Nanobody replacements against a PTS subunit IIB

The target is PTS system transporter subunit IIB from Actinomycetes.

Target sequence: MASKAEKIVAGLGGLDNIEEIEGCITRLRTEVNDPELVDEAALKAAGAHGVVKMGTAIQVVIGTDADPIAAEIEDMM

Starting nanobody, numbered sequentially along the chain: EVQLVESGGGLVQPGGSLRLSCAASGFTSDRYNMAWFRQAPGKEREGVSGINIRNGNTYYADSVKGRFTISSDNAKNTVYLQMNSLRPEDTAVYYCARTKGVRRRSLATDKFPYWGKGTLVTVSS

Folding the sequences together gives this model.
């Protein structure tokens, strides 16, 4: 069963598409290789409240569990 | 203020070994990568090896695999590069560098905003 972190990774286009990540209080701040692979509907289904795309910079608004989720993703990298 | 200070460079014969250290200060977390780069005279700076400080995963340029080992001692905020079986083409100024956040395996110079001053390694008979 995929974790929330794994579902968010999939929605960002997979681990190979994530170039850099930082956790903020309520957001994941990411840099991705190909923004066309980012699936906003999948991210919302995984529990994201919003997705902000600015070129290759993608912020995923998660809520108060953003930092633990960022830590799980950082551990995969 | 983040500071990176390399040490351990020097003159060594081909086939010899050196261990470089990079002492880091001003860090408050383990959520970043560190890497070693090098620049030979007349050449562009190139990535050598990197490490994800948080999980310990390491990666290497093909030219140094099997000869160089990157490691960290997070309690001392220090990263090491053990260089074995040195060759004259390893002669360069070696720099340590740090990413802002945790980063997928990258040895591209523009992805590292923090740099040390460098330490010279000369491999010569």
């Amino acid at each position: 069963m995929a974790s929330k972190a794994e579902k968010i990774v999939a929605g960002l286009g997979g681990l190979d598409n994530i170039e850099e990540i930082e956790g903020c209080i309520t957001r994941l701040r990411t840099e991705v290789n190909d923004p066309e692979l980012v699936d906003e509907a999948a991210l919302k289904a995984a529990g994201a409240h919003g997705v902000v795309k600015m070129g290759t910079a993608i912020q995923v608004v998660i809520g108060t569990d953003a930092d633990p989720i960022a830590a799980e993703i950082e551990d995969m990298m | 203020e983040v500071q990176l200070v390399e040490s351990g460079g020097g003159l060594v014969q081909p086939g010899g070994s050196l261990r470089l250290s990079c002492a880091a200060s001003g860090f408050t977390s383990d959520r970043y990568n560190m890497a070693w780069f090098r620049q030979a005279p007349g050449k562009e700076r190139e990535g050598v090896s990197g490490i994800n400080i948080r999980n310990g995963n390491t990666y290497y340029a093909d030219s140094v695999k099997g000869r160089f080992t990157i490691s960290s001692d997070n309690a001392k905020n220090t990263v090491y590069l053990q260089m074995n079986s040195l060759r004259p083409e390893d002669t360069a100024v070696y720099y340590c560098a740090r990413t802002k956040g945790v980063r997928r395996r990258s040895l591209a110079t523009d992805k590292f905003p923090y740099w040390g001053k460098g330490t010279l390694v000369t491999v010569s008979s």

All structures here are computed, and every statement about binding is a prediction from a modeled interface, not a measurement.

The first candidate is R31Y in CDR1, and predicted binding is greatly reduced. The nanobody's Arg31 forms salt bridges with the target's Asp67 and Glu74, hydrogen bonds to the Asp67 backbone and rests against Glu74. With tyrosine, no reliable binding mode emerges, plausibly because a neutral ring cannot pair with these helical acids.

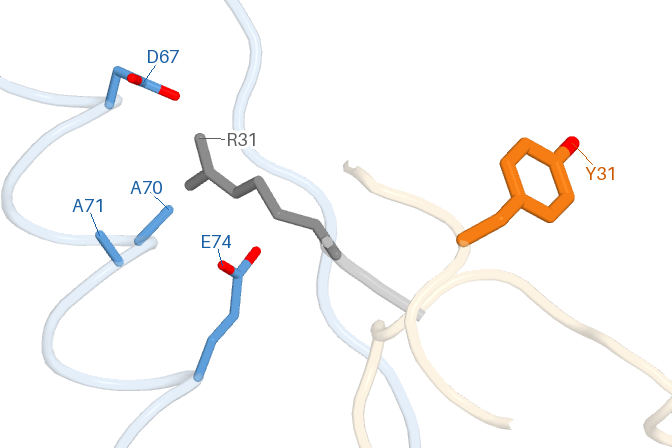
R31Y laid onto the earlier pose near target Asp67, Ala70, Ala71 and Glu74, with the old side chain gray, the new one orange and target residues blue. The close-ups each come from a single predicted structure, whose polar contacts are dashed; the text goes by what most predictions agree on, which may be fewer bonds.

With T99D and R103F together in CDR3, predicted binding is sharply reduced. The binder's Thr99 only grazes target Glu20, while Arg103 lies against Glu19 and Glu20 and pairs with the latter's charge. The variant has no trustworthy pose. Adding an acid and removing a base could both hurt beside these glutamates.

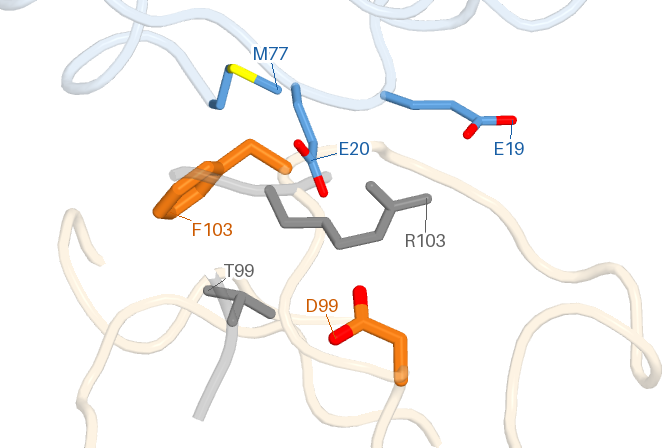
T99D and R103F with target Glu19, Glu20 and Met77.

Pairing N57F in CDR2 with T99R leaves predicted binding much reduced. The binder's Asn57 and Thr99 merely brush target Met77 and Glu20, respectively, so lost contacts do not explain why the complex becomes uncertain. The larger side chains may not fit.

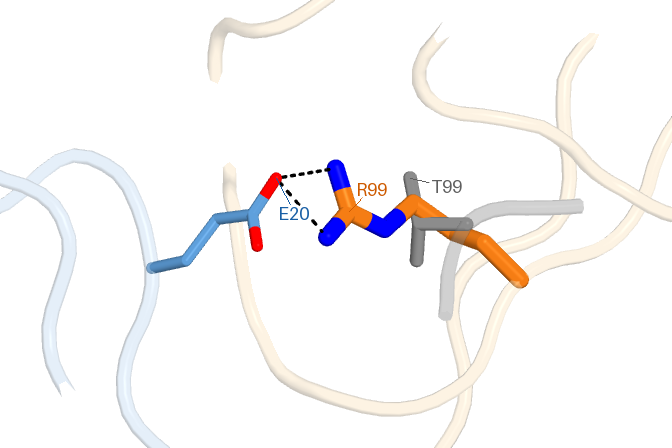
T99R beside target Glu20.

Next come R31D and R103M, with predicted binding heavily reduced. Both arginines had salt bridges to the target, and without them the model cannot settle the complex. Aspartate would face the like charges of target Asp67 and Glu74, and methionine offers Glu20 no charge partner.

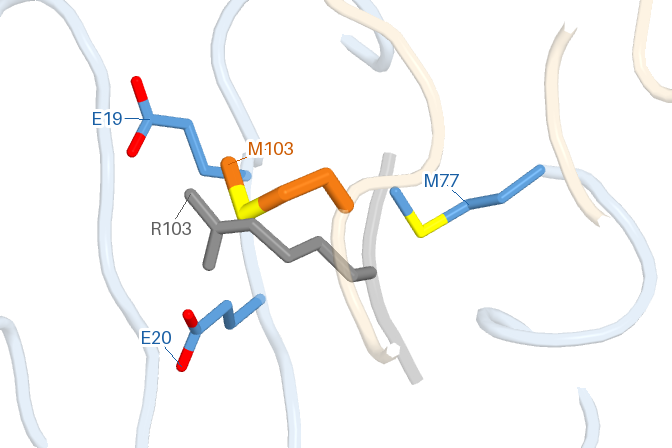
R103M near target Glu19, Glu20 and Met77.

For R31K alone, predicted binding is greatly reduced. Lysine keeps the positive charge, yet yields no dependable pose. Spanning target Asp67 and Glu74 probably takes arginine's reach and its broad guanidinium group, which donates hydrogen bonds in several directions.

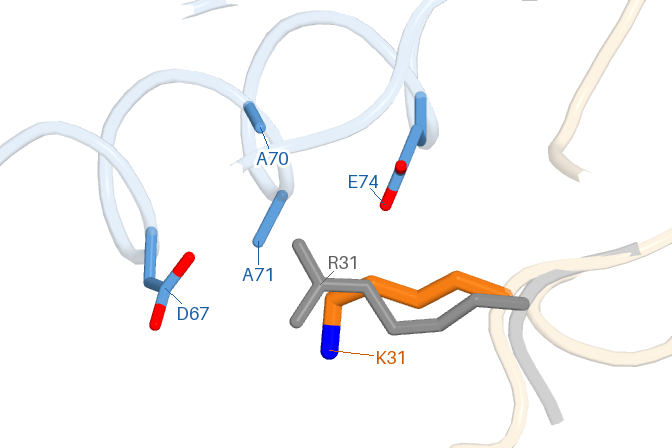
R31K with target Asp67, Ala70, Ala71 and Glu74.

The CDR3 replacement G101Y gives improved predicted binding. The binder's Gly101 offered only a backbone hydrogen bond to target Glu20. Tyrosine instead lies against Glu20 and Glu22 on the target's strand and hydrogen bonds to Glu22, while binder Arg54 gains packing with target Asp75. The ring likely helps by covering surface that glycine left bare. This candidate becomes the running best.

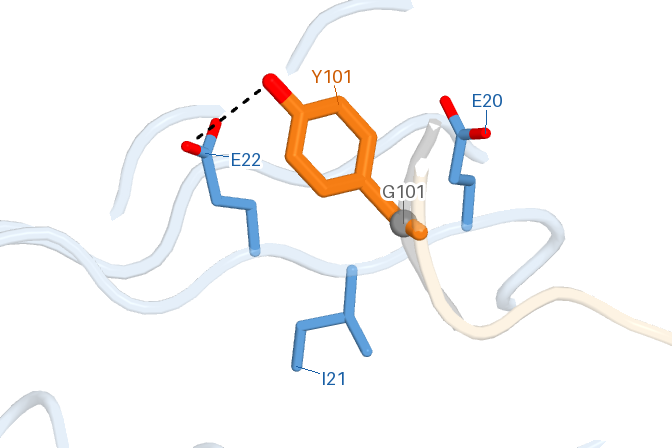
G101Y with target Glu20, Ile21 and Glu22.

Adding R31L and R104W to it, predicted binding is severely reduced. In the running best, CDR3's Arg104 forms salt bridges with target Asp16 and Glu19 and hydrogen bonds to both backbones. These hydrophobic replacements remove charge from two acidic patches at once, which may be why no credible pose remains.

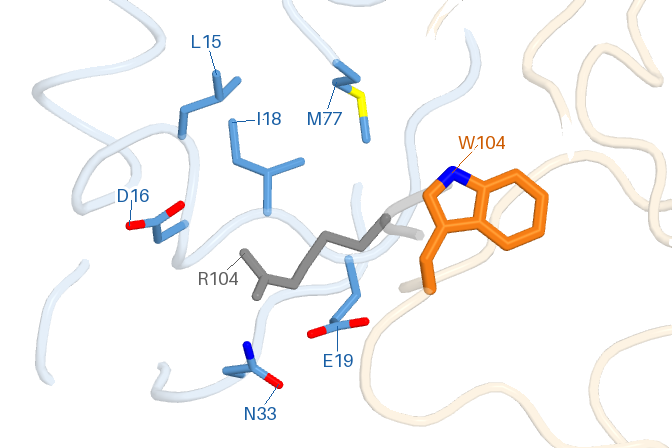
R104W laid onto the earlier pose, near target Asp16, Ile18, Glu19 and Met77.

R31Y returns, now alongside Tyr101, and predicted binding is greatly reduced. The placement is uncertain again, so the added CDR3 contacts apparently cannot make up for arginine's hold on target Asp67 and Glu74.

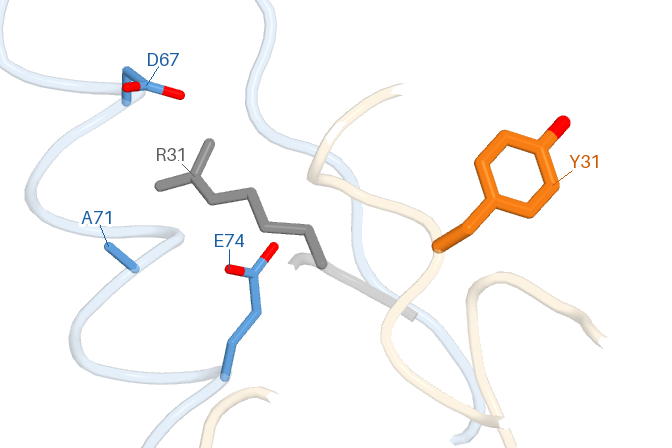
R31Y laid onto the earlier pose beside target Asp67, Ala71 and Glu74.

Y101L leaves predicted binding essentially unchanged. Leucine still covers target Glu20 and Glu22 but cannot hydrogen bond to Glu22. Elsewhere, the binder's Arg54 loses its salt bridge to Glu74, Val102 its backbone bond to Ile21, and Arg103 its packing on Glu20. The tie suggests that covering the strand matters more than tyrosine's hydroxyl. Tyr101 stays in the running best.

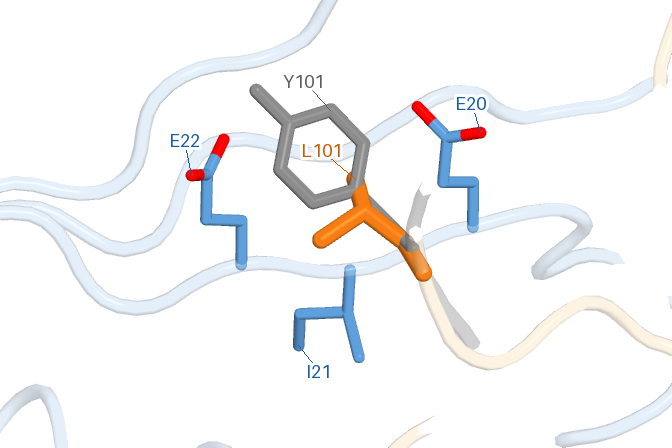
Y101L with target Glu20, Ile21 and Glu22.

Predicted binding is improved when R54K in CDR2 is combined with Y101F. Like the arginine before it, Lys54 hydrogen bonds to the target's Ala71 backbone, rests on Ala71 and Glu74, and pairs with Asp75, though the Glu74 salt bridge and Asp75 packing go. Phe101 keeps the packing on Glu20 and Glu22 without the hydrogen bond.

Binder Asn57 also gains a hydrogen bond to the target's Met77 backbone, while Arg31 loses its Asp67 backbone bond and Ala71 contact. These shifts do not clearly explain the gain, and neither replacement can be credited alone. Both carry forward in the new running best.

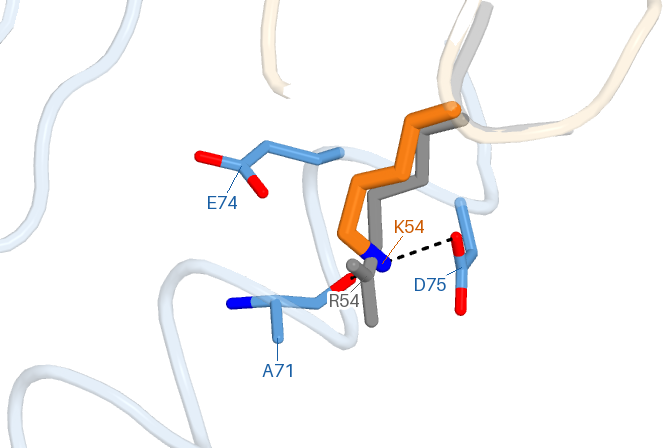
R54K with target Ala71, Glu74 and Asp75.

With R31S and F101E, predicted binding is drastically reduced, and the nanobody has no clear placement. Serine is too short and uncharged to bridge target Asp67 and Glu74. Glutamate would put a negative charge where the ring lay against Glu20 and Glu22. Either could be responsible.

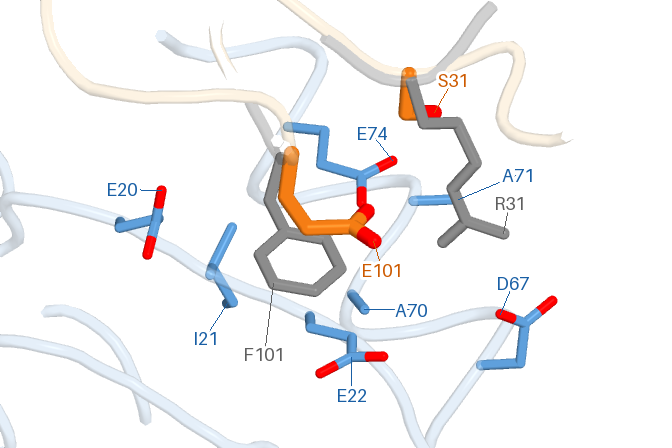
R31S and F101E laid onto the earlier pose, with target Glu20, Glu22, Asp67 and Glu74.

The candidate carrying N55T in CDR2 and R105Y in CDR3 has strongly reduced predicted binding. The binder's Asn55 hydrogen bonded to the target's Asp75 backbone, whereas threonine only rests against that residue. Arg105 just skimmed target Met77, and tyrosine makes no lasting contact.

Binder Lys54 gains a salt bridge to Glu74 but loses its packing on Ala71, and Asn52 and Arg104 lose their hydrogen bonds to the Glu74 and Asp16 backbones. Both loops seem disturbed, though the two replacements cannot be separated.

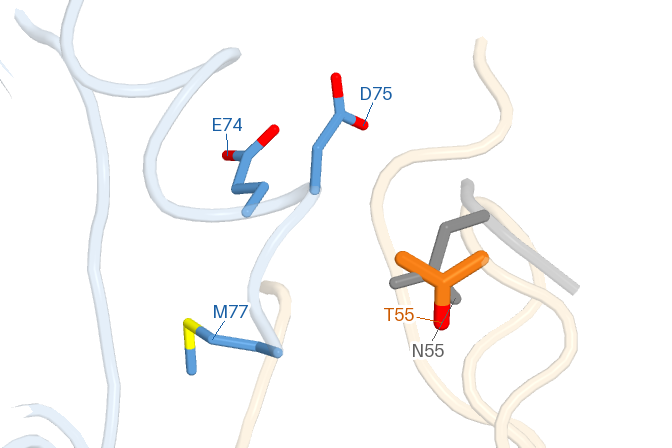
N55T near target Glu74, Asp75 and Met77.

N55A by itself gives reduced predicted binding. Alanine touches target Asp75 but cannot supply the hydrogen bond to its backbone. Binder Asn57 picks up such a bond, Arg31 trades its Asp67 salt bridge for one with Asp75 and gains contact with Ala71, and Lys54 loses its hold on Ala71. Asparagine's amide therefore seems to help position the binder along this helix.

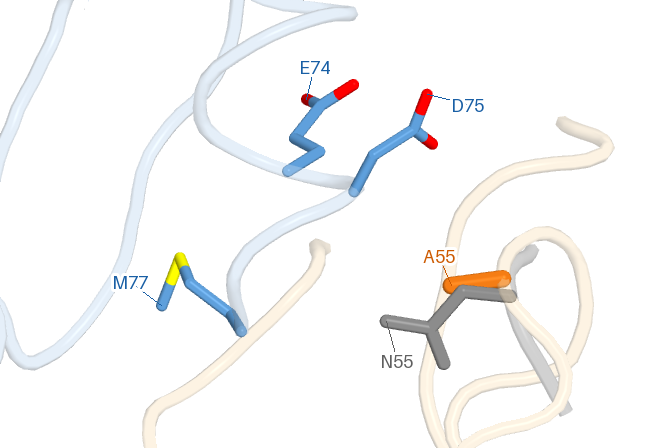
N55A near target Glu74, Asp75 and Met77.

Under R31E and R104Y, predicted binding is greatly reduced, with no convincing pose. Glutamate reverses the charge facing target Asp67 and Glu74, and tyrosine cannot reproduce Arg104's salt bridge with Glu19. Since other replacements at 31 are very costly alone, this says little about position 104.

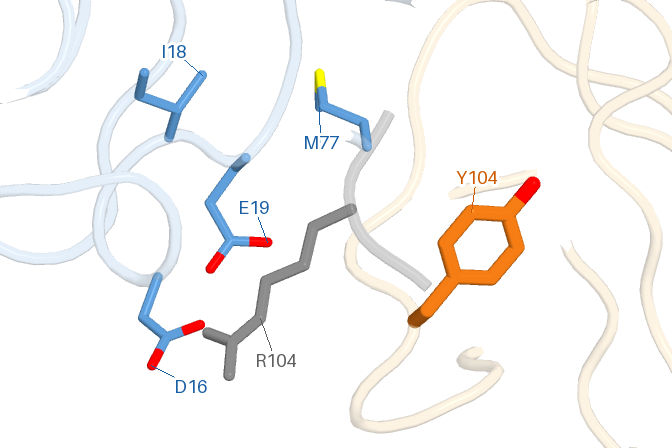
R104Y laid onto the earlier pose with target Asp16, Ile18, Glu19 and Met77.

F101N with R104T leaves predicted binding much reduced and the complex unresolved. Asparagine offers less surface than phenylalanine to target Glu20 and Glu22, while threonine lacks the length and charge that Arg104 brings to Asp16 and Glu19. Both losses may contribute.

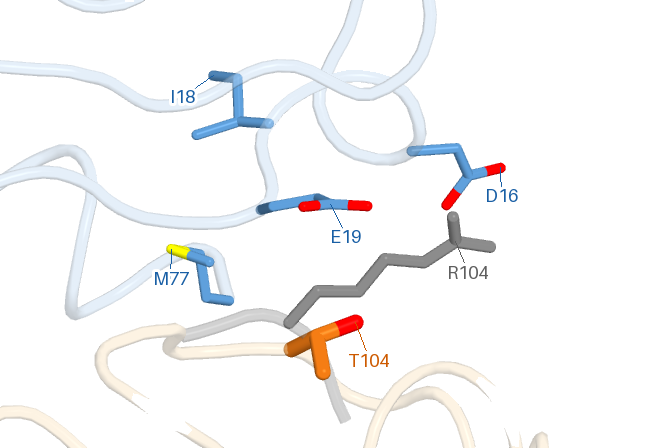
R104T with target Asp16, Ile18, Glu19 and Met77.

For N57H with R104K, predicted binding is improved. His57 only grazes target Met77, giving up asparagine's hydrogen bond to its backbone. Lys104 preserves what arginine did: packing on target Asp16 and Glu19, hydrogen bonds to both backbones, and the Glu19 salt bridge. Binder Arg31 regains contact with Ala71. Lysine evidently suits this site, but the contacts do not show which replacement brings the gain. Both carry forward.

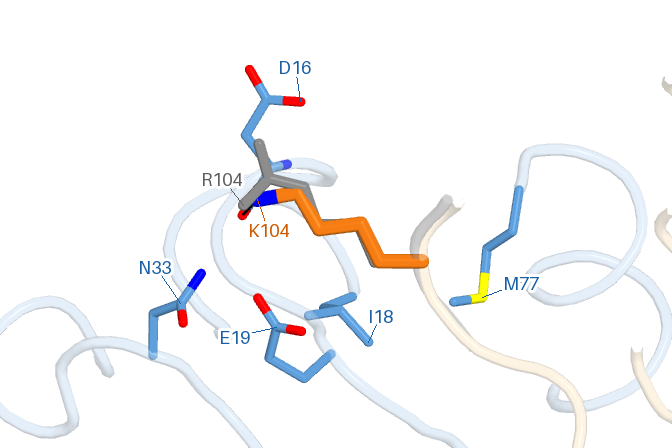
R104K with target Asp16, Ile18, Glu19, Asn33 and Met77.

That candidate is the best overall. It differs from the start by R54K, N57H, G101F and R104K, with a confidently modeled interface and greatly improved predicted binding.

Final sequence: EVQLVESGGGLVQPGGSLRLSCAASGFTSDRYNMAWFRQAPGKEREGVSGINIKNGHTYYADSVKGRFTISSDNAKNTVYLQMNSLRPEDTAVYYCARTKFVRKRSLATDKFPYWGKGTLVTVSS

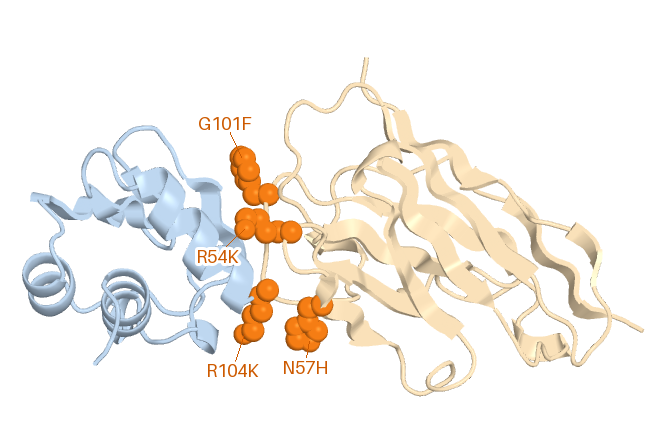
The final complex, with the target pale blue, the binder pale orange and side chains that differ from the start as orange spheres.

Against this acidic surface, the predictions favor precisely placed positive charges. Along the target's helix, they favor binder Arg31 bridging Asp67 and Glu74, with even lysine a poor substitute. Position 54 accommodates lysine or arginine beside Asp75, and Asn55 and Asn52 hydrogen bond to the Asp75 and Glu74 backbones.

Along the target's strand, they favor a sizable aromatic or hydrophobic side chain at binder position 101, covering Glu20 and Glu22. Val102 bonds backbone to backbone with target Ile21 and sits against Glu74 and Met77, while Arg103 and a long basic residue at 104 engage the patch formed by Asp16, Glu19 and Glu20.

The predictions argue against replacing Arg31 or removing Asn55's amide. Introducing acids, removing the charge at 103 or 104, and enlarging 99 also look unfavorable, though that evidence comes only from paired replacements.